Reshaping a small helical binder against a bacterial DUF192 protein

The surface this binder covered was made largely of loops, with exposed phenylalanines and a methionine lying among histidines and a few positively charged side chains. It belonged to a bacterial DUF192 domain-containing protein, and the 69-residue minibinder lay against it with two helices. Nobody measured binding here: every structure and outcome came from a prediction model.

Target sequence: MAKPTLCAWRGEQKVLENVILANHFFSRLKGLLGRKSIAPDQGLLIRPCHSVHTMGMKFSIGVVFLDKDGKILHLILDMAPGRFSPVIKGARQVLELQPERLQSLNLNIGEYLRFAL

Starting binder: DEAEKLIRQFARFVRISYKEMKEDFRKLVEEEGGLSEEEEEKIFEEYMEEFVDYILELFEFLIEELEEQ

In silico complex, binder last:
Amino acid sequence: MAKPTLCAWRGEQKVLENVILANHFFSRLKGLLGRKSIAPDQGLLIRPCHSVHTMGMKFSIGVVFLDKDGKILHLILDMAPGRFSPVIKGARQVLELQPERLQSLNLNIGEYLRFAL
Amino acid sequence: DEAEKLIRQFARFVRISYKEMKEDFRKLVEEEGGLSEEEEEKIFEEYMEEFVDYILELFEFLIEELEEQ
Repeated sequence: MAKPTLCAWRGEQKVLENVILANHFFSRLKGLLGRKSIAPDQGLLIRPCHSVHTMGMKFSIGVVFLDKDGKILHLILDMAPGRFSPVIKGARQVLELQPERLQSLNLNIGEYLRFAL
Repeated sequence: DEAEKLIRQFARFVRISYKEMKEDFRKLVEEEGGLSEEEEEKIFEEYMEEFVDYILELFEFLIEELEEQ
């Protein structure tokens, strides 16, 4: 059975169409480990979460740190494999996506993202 | 140096993740209700085994990163 995925919204603008929610402990812990790539319209939303890593990954990711309401607190436009992010104060969820996609969205700290079916 | 920084980041990640694992286990036990002490211990051992396996795999990746520097 295909898992339902979420869309990510900036106001009324749909910014991602295929966001997978990782909300169980081990799915949150493992993240994207073991994947070969991530598609331009895909994202992984890790909730709850306040830091991430790319150890063992084979590709870079873009990272968006959000508070509990979806407010953008911090951005890493291109996080290379083999790194640990800082812990972002106030972050309660983290969105991972393609670096190129994140750059093209031109998101700003303080804006809100909403995640819905 | 960069090697020391990466090792310290890994250690911090392990500490935070272990705390989060314990909190998740506590919530699971609370939500299930009615678990015996033996059932709780078995579930925690399964959590710990999976957590340790994951951390050891990450440690191997850390070693590879350090050797490439």

The first candidate changed Y to F at position 47 and E to L at position 65 of the starting binder. Y47 had touched the target's F26, and E65 its G82. The predicted call was worse. The model could not place this binder reliably, so neither substitution could be singled out.

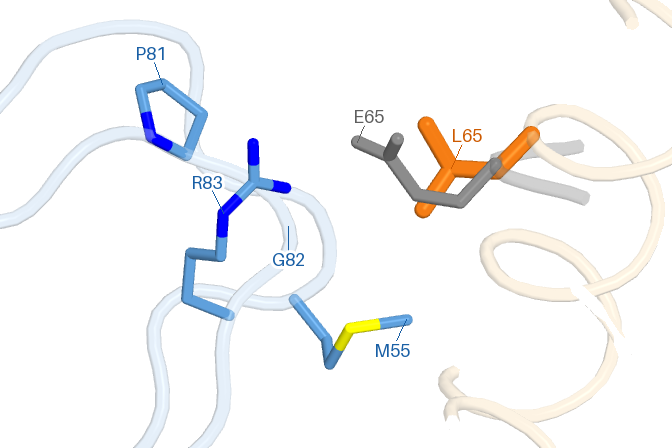
E to L at position 65 near target M55, G82 and R83, with the old side chain gray, the new one orange and target residues blue. Throughout, dashed lines are the polar contacts of just the one model drawn; the description keeps to bonds found in a majority of the models.

The next candidate changed F to N at position 61, where the ring had rested on target L33, M55 and G56. Modelled binding moved neither up nor down, and the starting design stayed. N61 still reached M55 and G56 but not L33, and binder L58 lost target H53. A large ring seemed dispensable here.

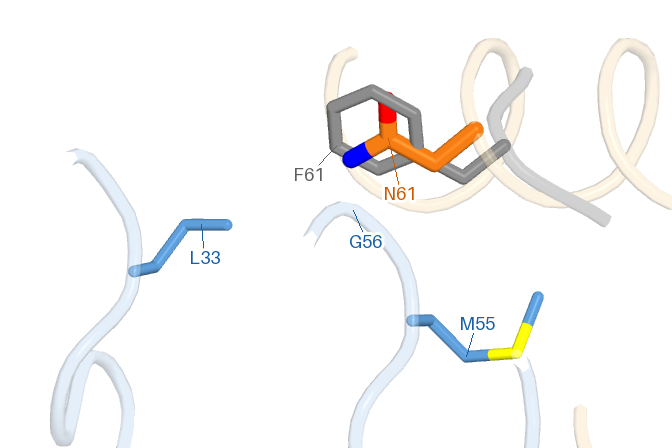
F to N at position 61, beside target L33, M55 and G56.

Three substitutions came together: F to L at position 10, M to Y at position 21 and F to Y at position 61. The old residues had touched target F84, F25 and the patch around M55, respectively. This form was predicted to grip less tightly. It had no dependable pose to show why.

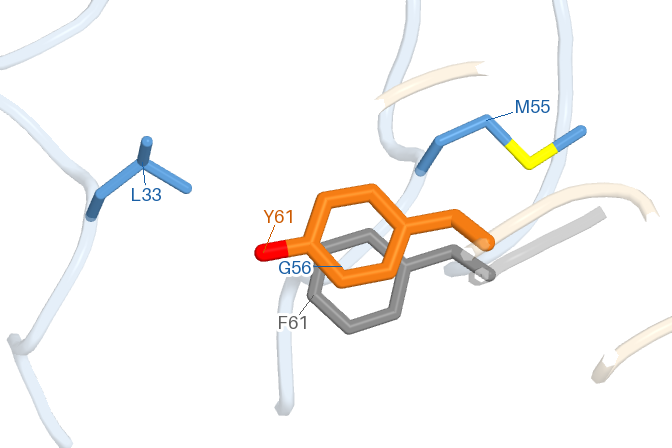
F to Y at position 61, with target L33, M55 and G56.

Next came Y to D at position 54. The tyrosine had lain against target L29 and K30, hydrogen bonding to H53 and the L29 backbone. The substitution was a predicted improvement and became the best design so far. D54 kept touching L29 and formed a salt bridge with K30, which binder E50 gave up. Binder D24 also paired with target R28, while F51 left L29. Acidic side chains probably suited this positively charged stretch.

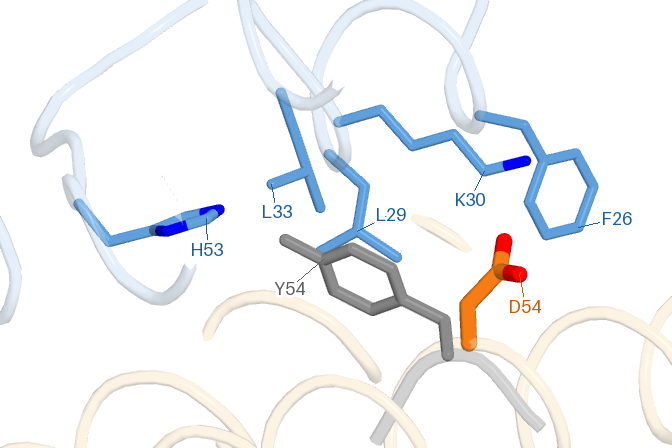
Y to D at position 54, among target L29, K30 and H53.

The following candidate changed E to R at position 20, where the glutamate now leaned on target F25. The modelled complex was far weaker, with no trustworthy pose. A long, positive side chain may have been a poor neighbor for target R28.

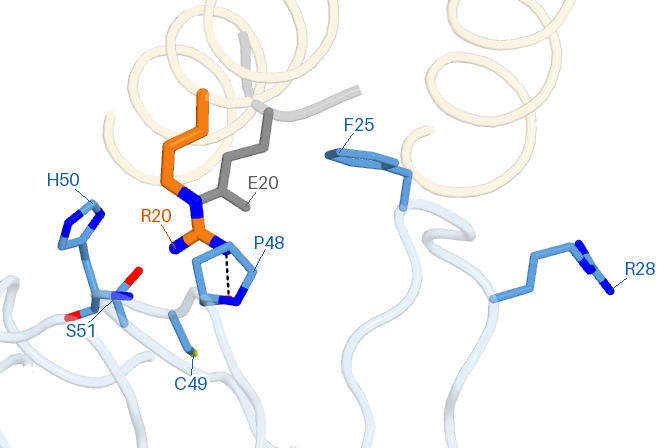
E to R at position 20, near target F25, R28 and H50.

Another candidate changed I to Y at position 16 and E to D at position 20. I16 had only grazed target V87, and E20 had touched F25. With both, the complex was expected to be more stable, and they were carried forward. The binder shifted. Y16 lay against target H50 and V87, while D20 sat by P48 and C49 and hydrogen bonded to both the backbone and side chain of H50. Binder F13 gained target S51 and V52, and E23 gained P48, as M21 and D24 left F25 and the R28 salt bridge broke. The pair apparently seated the first helix better on the H50 loop, though their shares could not be separated.

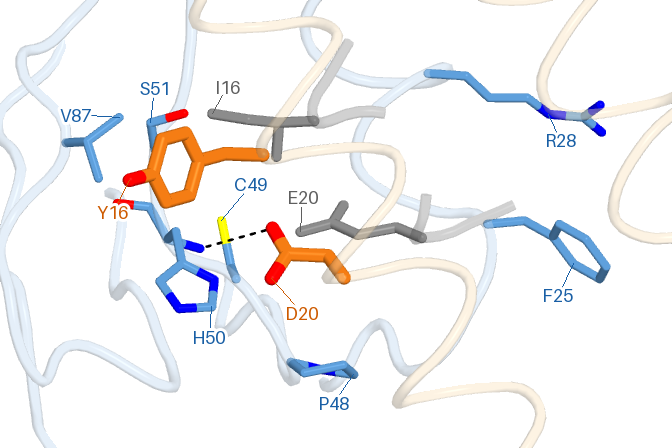
I to Y at position 16 and E to D at position 20, with target P48, C49, H50 and V87.

Then came L to W at position 6, where the leucine had nestled against target M55 and F84. The computed verdict was far worse. No reliable pose emerged, but tryptophan was plausibly too bulky for the space.

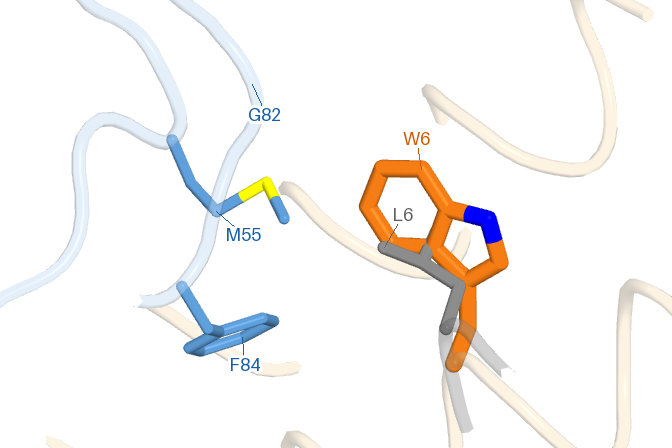
L to W at position 6, next to target M55 and F84.

One candidate changed Y to R at both positions 16 and 47. Y16 had covered target H50 and V87, and Y47 had touched F25. According to the model, binding moved downward. R16 reached only V87 and R47 made no lasting contact, although binder F13 picked up F25. Losing the two aromatic faces was a likely cost.

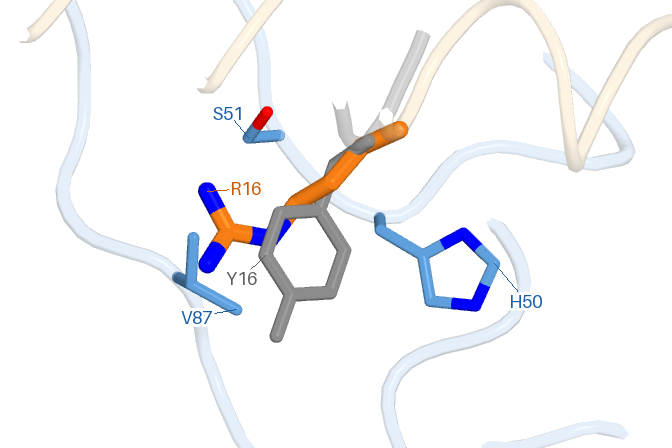
Y to R at position 16, by target H50 and V87.

A single substitution followed, D to A at position 24. The aspartate had touched target N23, H24 and P48. The alanine form was predicted to hold about as tightly and was not adopted. It kept only P48, suggesting that the other contacts contributed little.

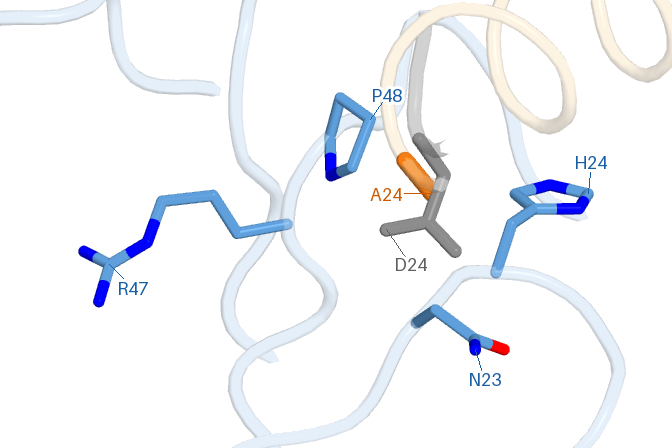
D to A at position 24, with target N23, H24 and P48.

The next candidate changed R to E at position 12 and F to H at position 13. R12 had touched target V87, and F13 had sat against S51, V52, H53 and F84. The model counted the pair as an improvement, making this the best design so far. Both positions kept their neighbors, and H13 added a hydrogen bond to S51. That bond or the added negative charge could have helped.

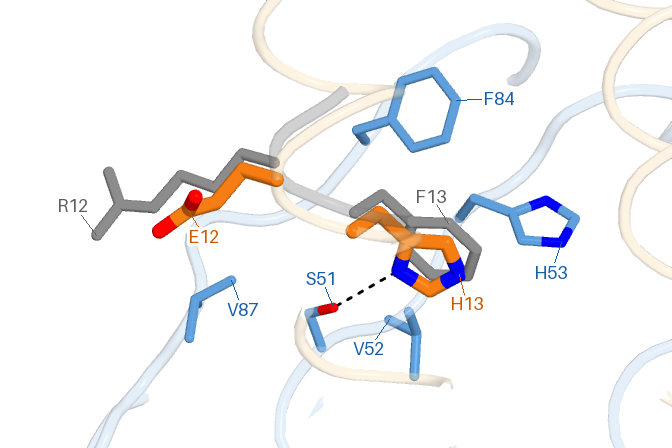
R to E at position 12 and F to H at position 13, against target S51, H53, F84 and V87.

Next were D to N at position 20 and M to A at position 21. D20 had made its hydrogen bonds to target H50, while M21 had touched H24 and F25, with a backbone hydrogen bond to H24. The predicted complex was much weaker, and its pose uncertain. Asparagine resembles aspartate in size but is uncharged and a weaker hydrogen bond acceptor. That may have mattered, as may the loss of the methionine.

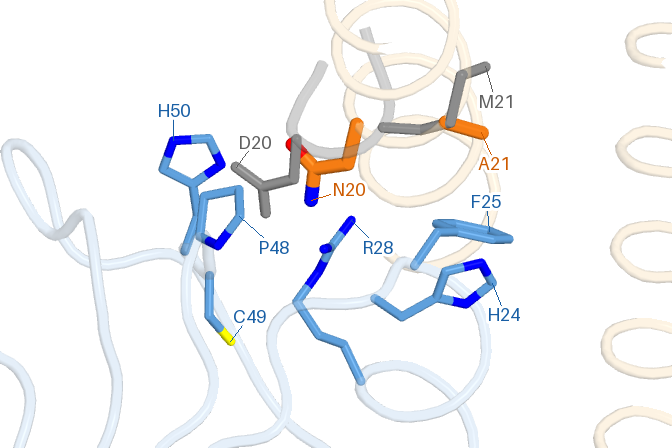
D to N at position 20 and M to A at position 21, near target H24, F25 and H50.

Another pair changed E to K at position 23 and E to D at position 50. These glutamates had touched target P48 and F26, respectively. The complex was expected to be less stable. K23 still met P48 but brought its positive charge close to target R92, and the shorter D50 fell out of contact. Both repulsion and lost reach were plausible causes.

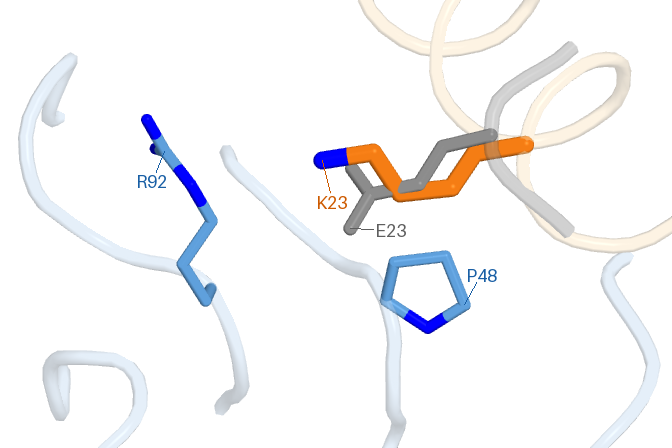
E to K at position 23, with target P48 and R92.

The following candidate changed Q to M at position 9, Y to N at position 16 and E to W at position 50. Q9 had touched target F84, Y16 had spanned H50, V87 and K89, and E50 had met F26. The predicted call was far worse, and the model found no convincing placement. Removing the ring at 16 was one suspect, consistent with the arginine result, but it was not isolated.

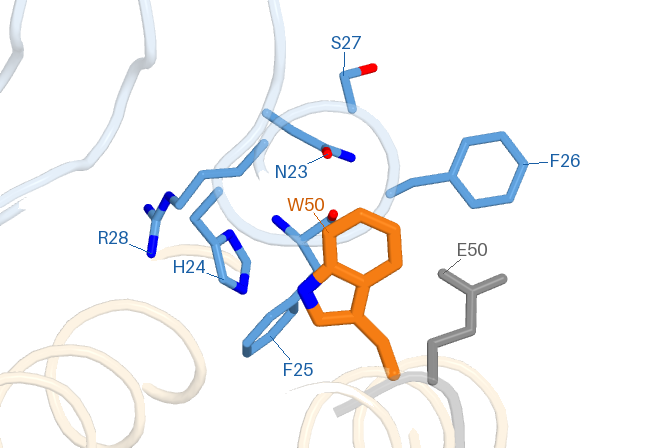
E to W at position 50, laid onto the earlier design's pose near target F25 and F26.

Then came H to F at position 13 and L to I at position 58. H13 had been hydrogen bonded to target S51, and L58 had touched H53, M55 and F84. Computed binding stayed about level, so the best design so far stood. The hydrogen bond vanished, both positions kept their neighbors, and binder E65 gained a salt bridge with target R83. Either ring seemed workable at 13, which cast doubt on the S51 bond as the source of the earlier gain.

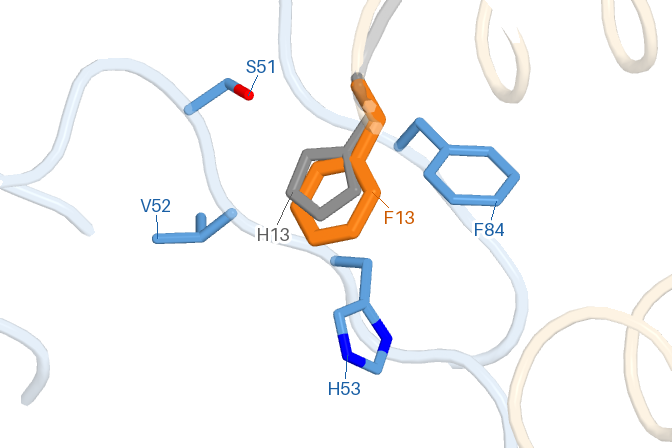
H to F at position 13, among target S51, V52, H53 and F84.

The next candidate changed D to E at position 20 and E to S at position 57. D20 had been tucked against the target's H50 loop, while E57 had no regular partner. This form was predicted to grip far less tightly. E20 kept the H50 hydrogen bonds and added a salt bridge with target R28, and S57 stayed clear of the target. However, binder L6, H13 and M21 lost contact with target M55, S51 and H24, respectively. The longer acid may have nudged the helix out of place, though an effect of S57 could not be excluded.

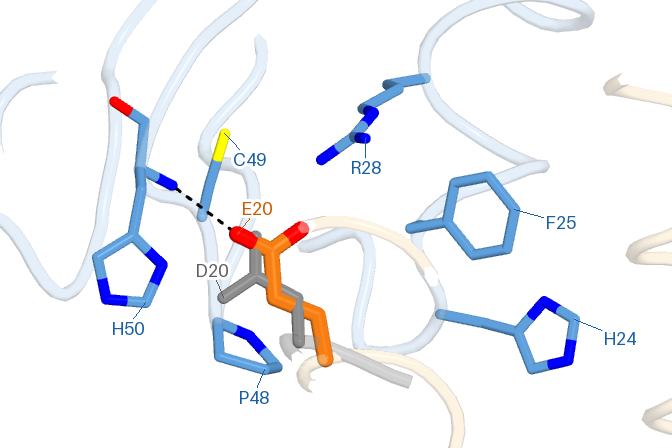
D to E at position 20, with target R28, P48 and H50.

A further candidate changed K to M at position 27, M to K at position 48 and F to L at position 61. Only F61 had been in steady contact, with target M55 and G56. The model scored the trio as an improvement, and it was kept. L61 touched the same residues, while M27 and K48 stayed off the target, so the contacts did not explain the gain.

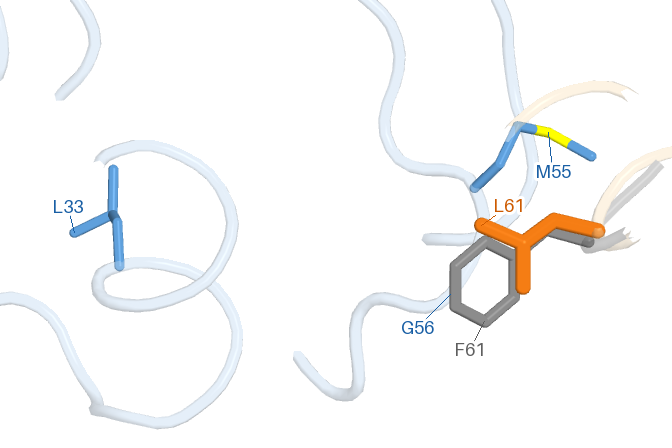
F to L at position 61, beside target M55 and G56.

That candidate was the best overall, with a confidently modelled interface and predicted binding far better than the start. It carried E12, H13, Y16, D20, M27, K48, D54 and L61.

Final binder: DEAEKLIRQFAEHVRYSYKDMKEDFRMLVEEEGGLSEEEEEKIFEEYKEEFVDDILELFELLIEELEEQ

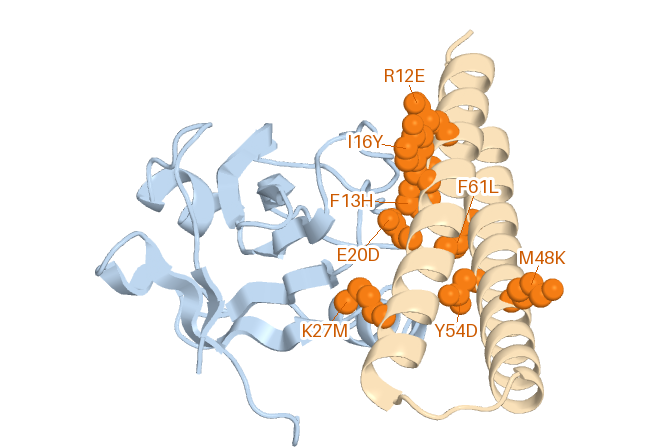
The final complex, with the target pale blue, the binder pale orange and the side chains that differ from the start as orange spheres.

The predictions favored a first helix fitted closely to the target's H50 loop. That meant a short acid at binder position 20 to hydrogen bond with H50, a tyrosine at 16 across H50, V87 and K89, and a histidine or phenylalanine at 13 against S51 through H53. Around target F84 and M55, they favored keeping binder L6, Q9 and F10, with leucine or isoleucine at 58 and no need for a ring at 61. Aspartate was preferred to tyrosine at 54, although it was no longer among the final contacts.

The predictions argued most directly against tryptophan at binder position 6 and arginine at 20. With less certainty, because other substitutions came along, they also disfavored asparagine or a return to glutamate at 20, losing the ring at 16, and a positive charge at 23 near target R92.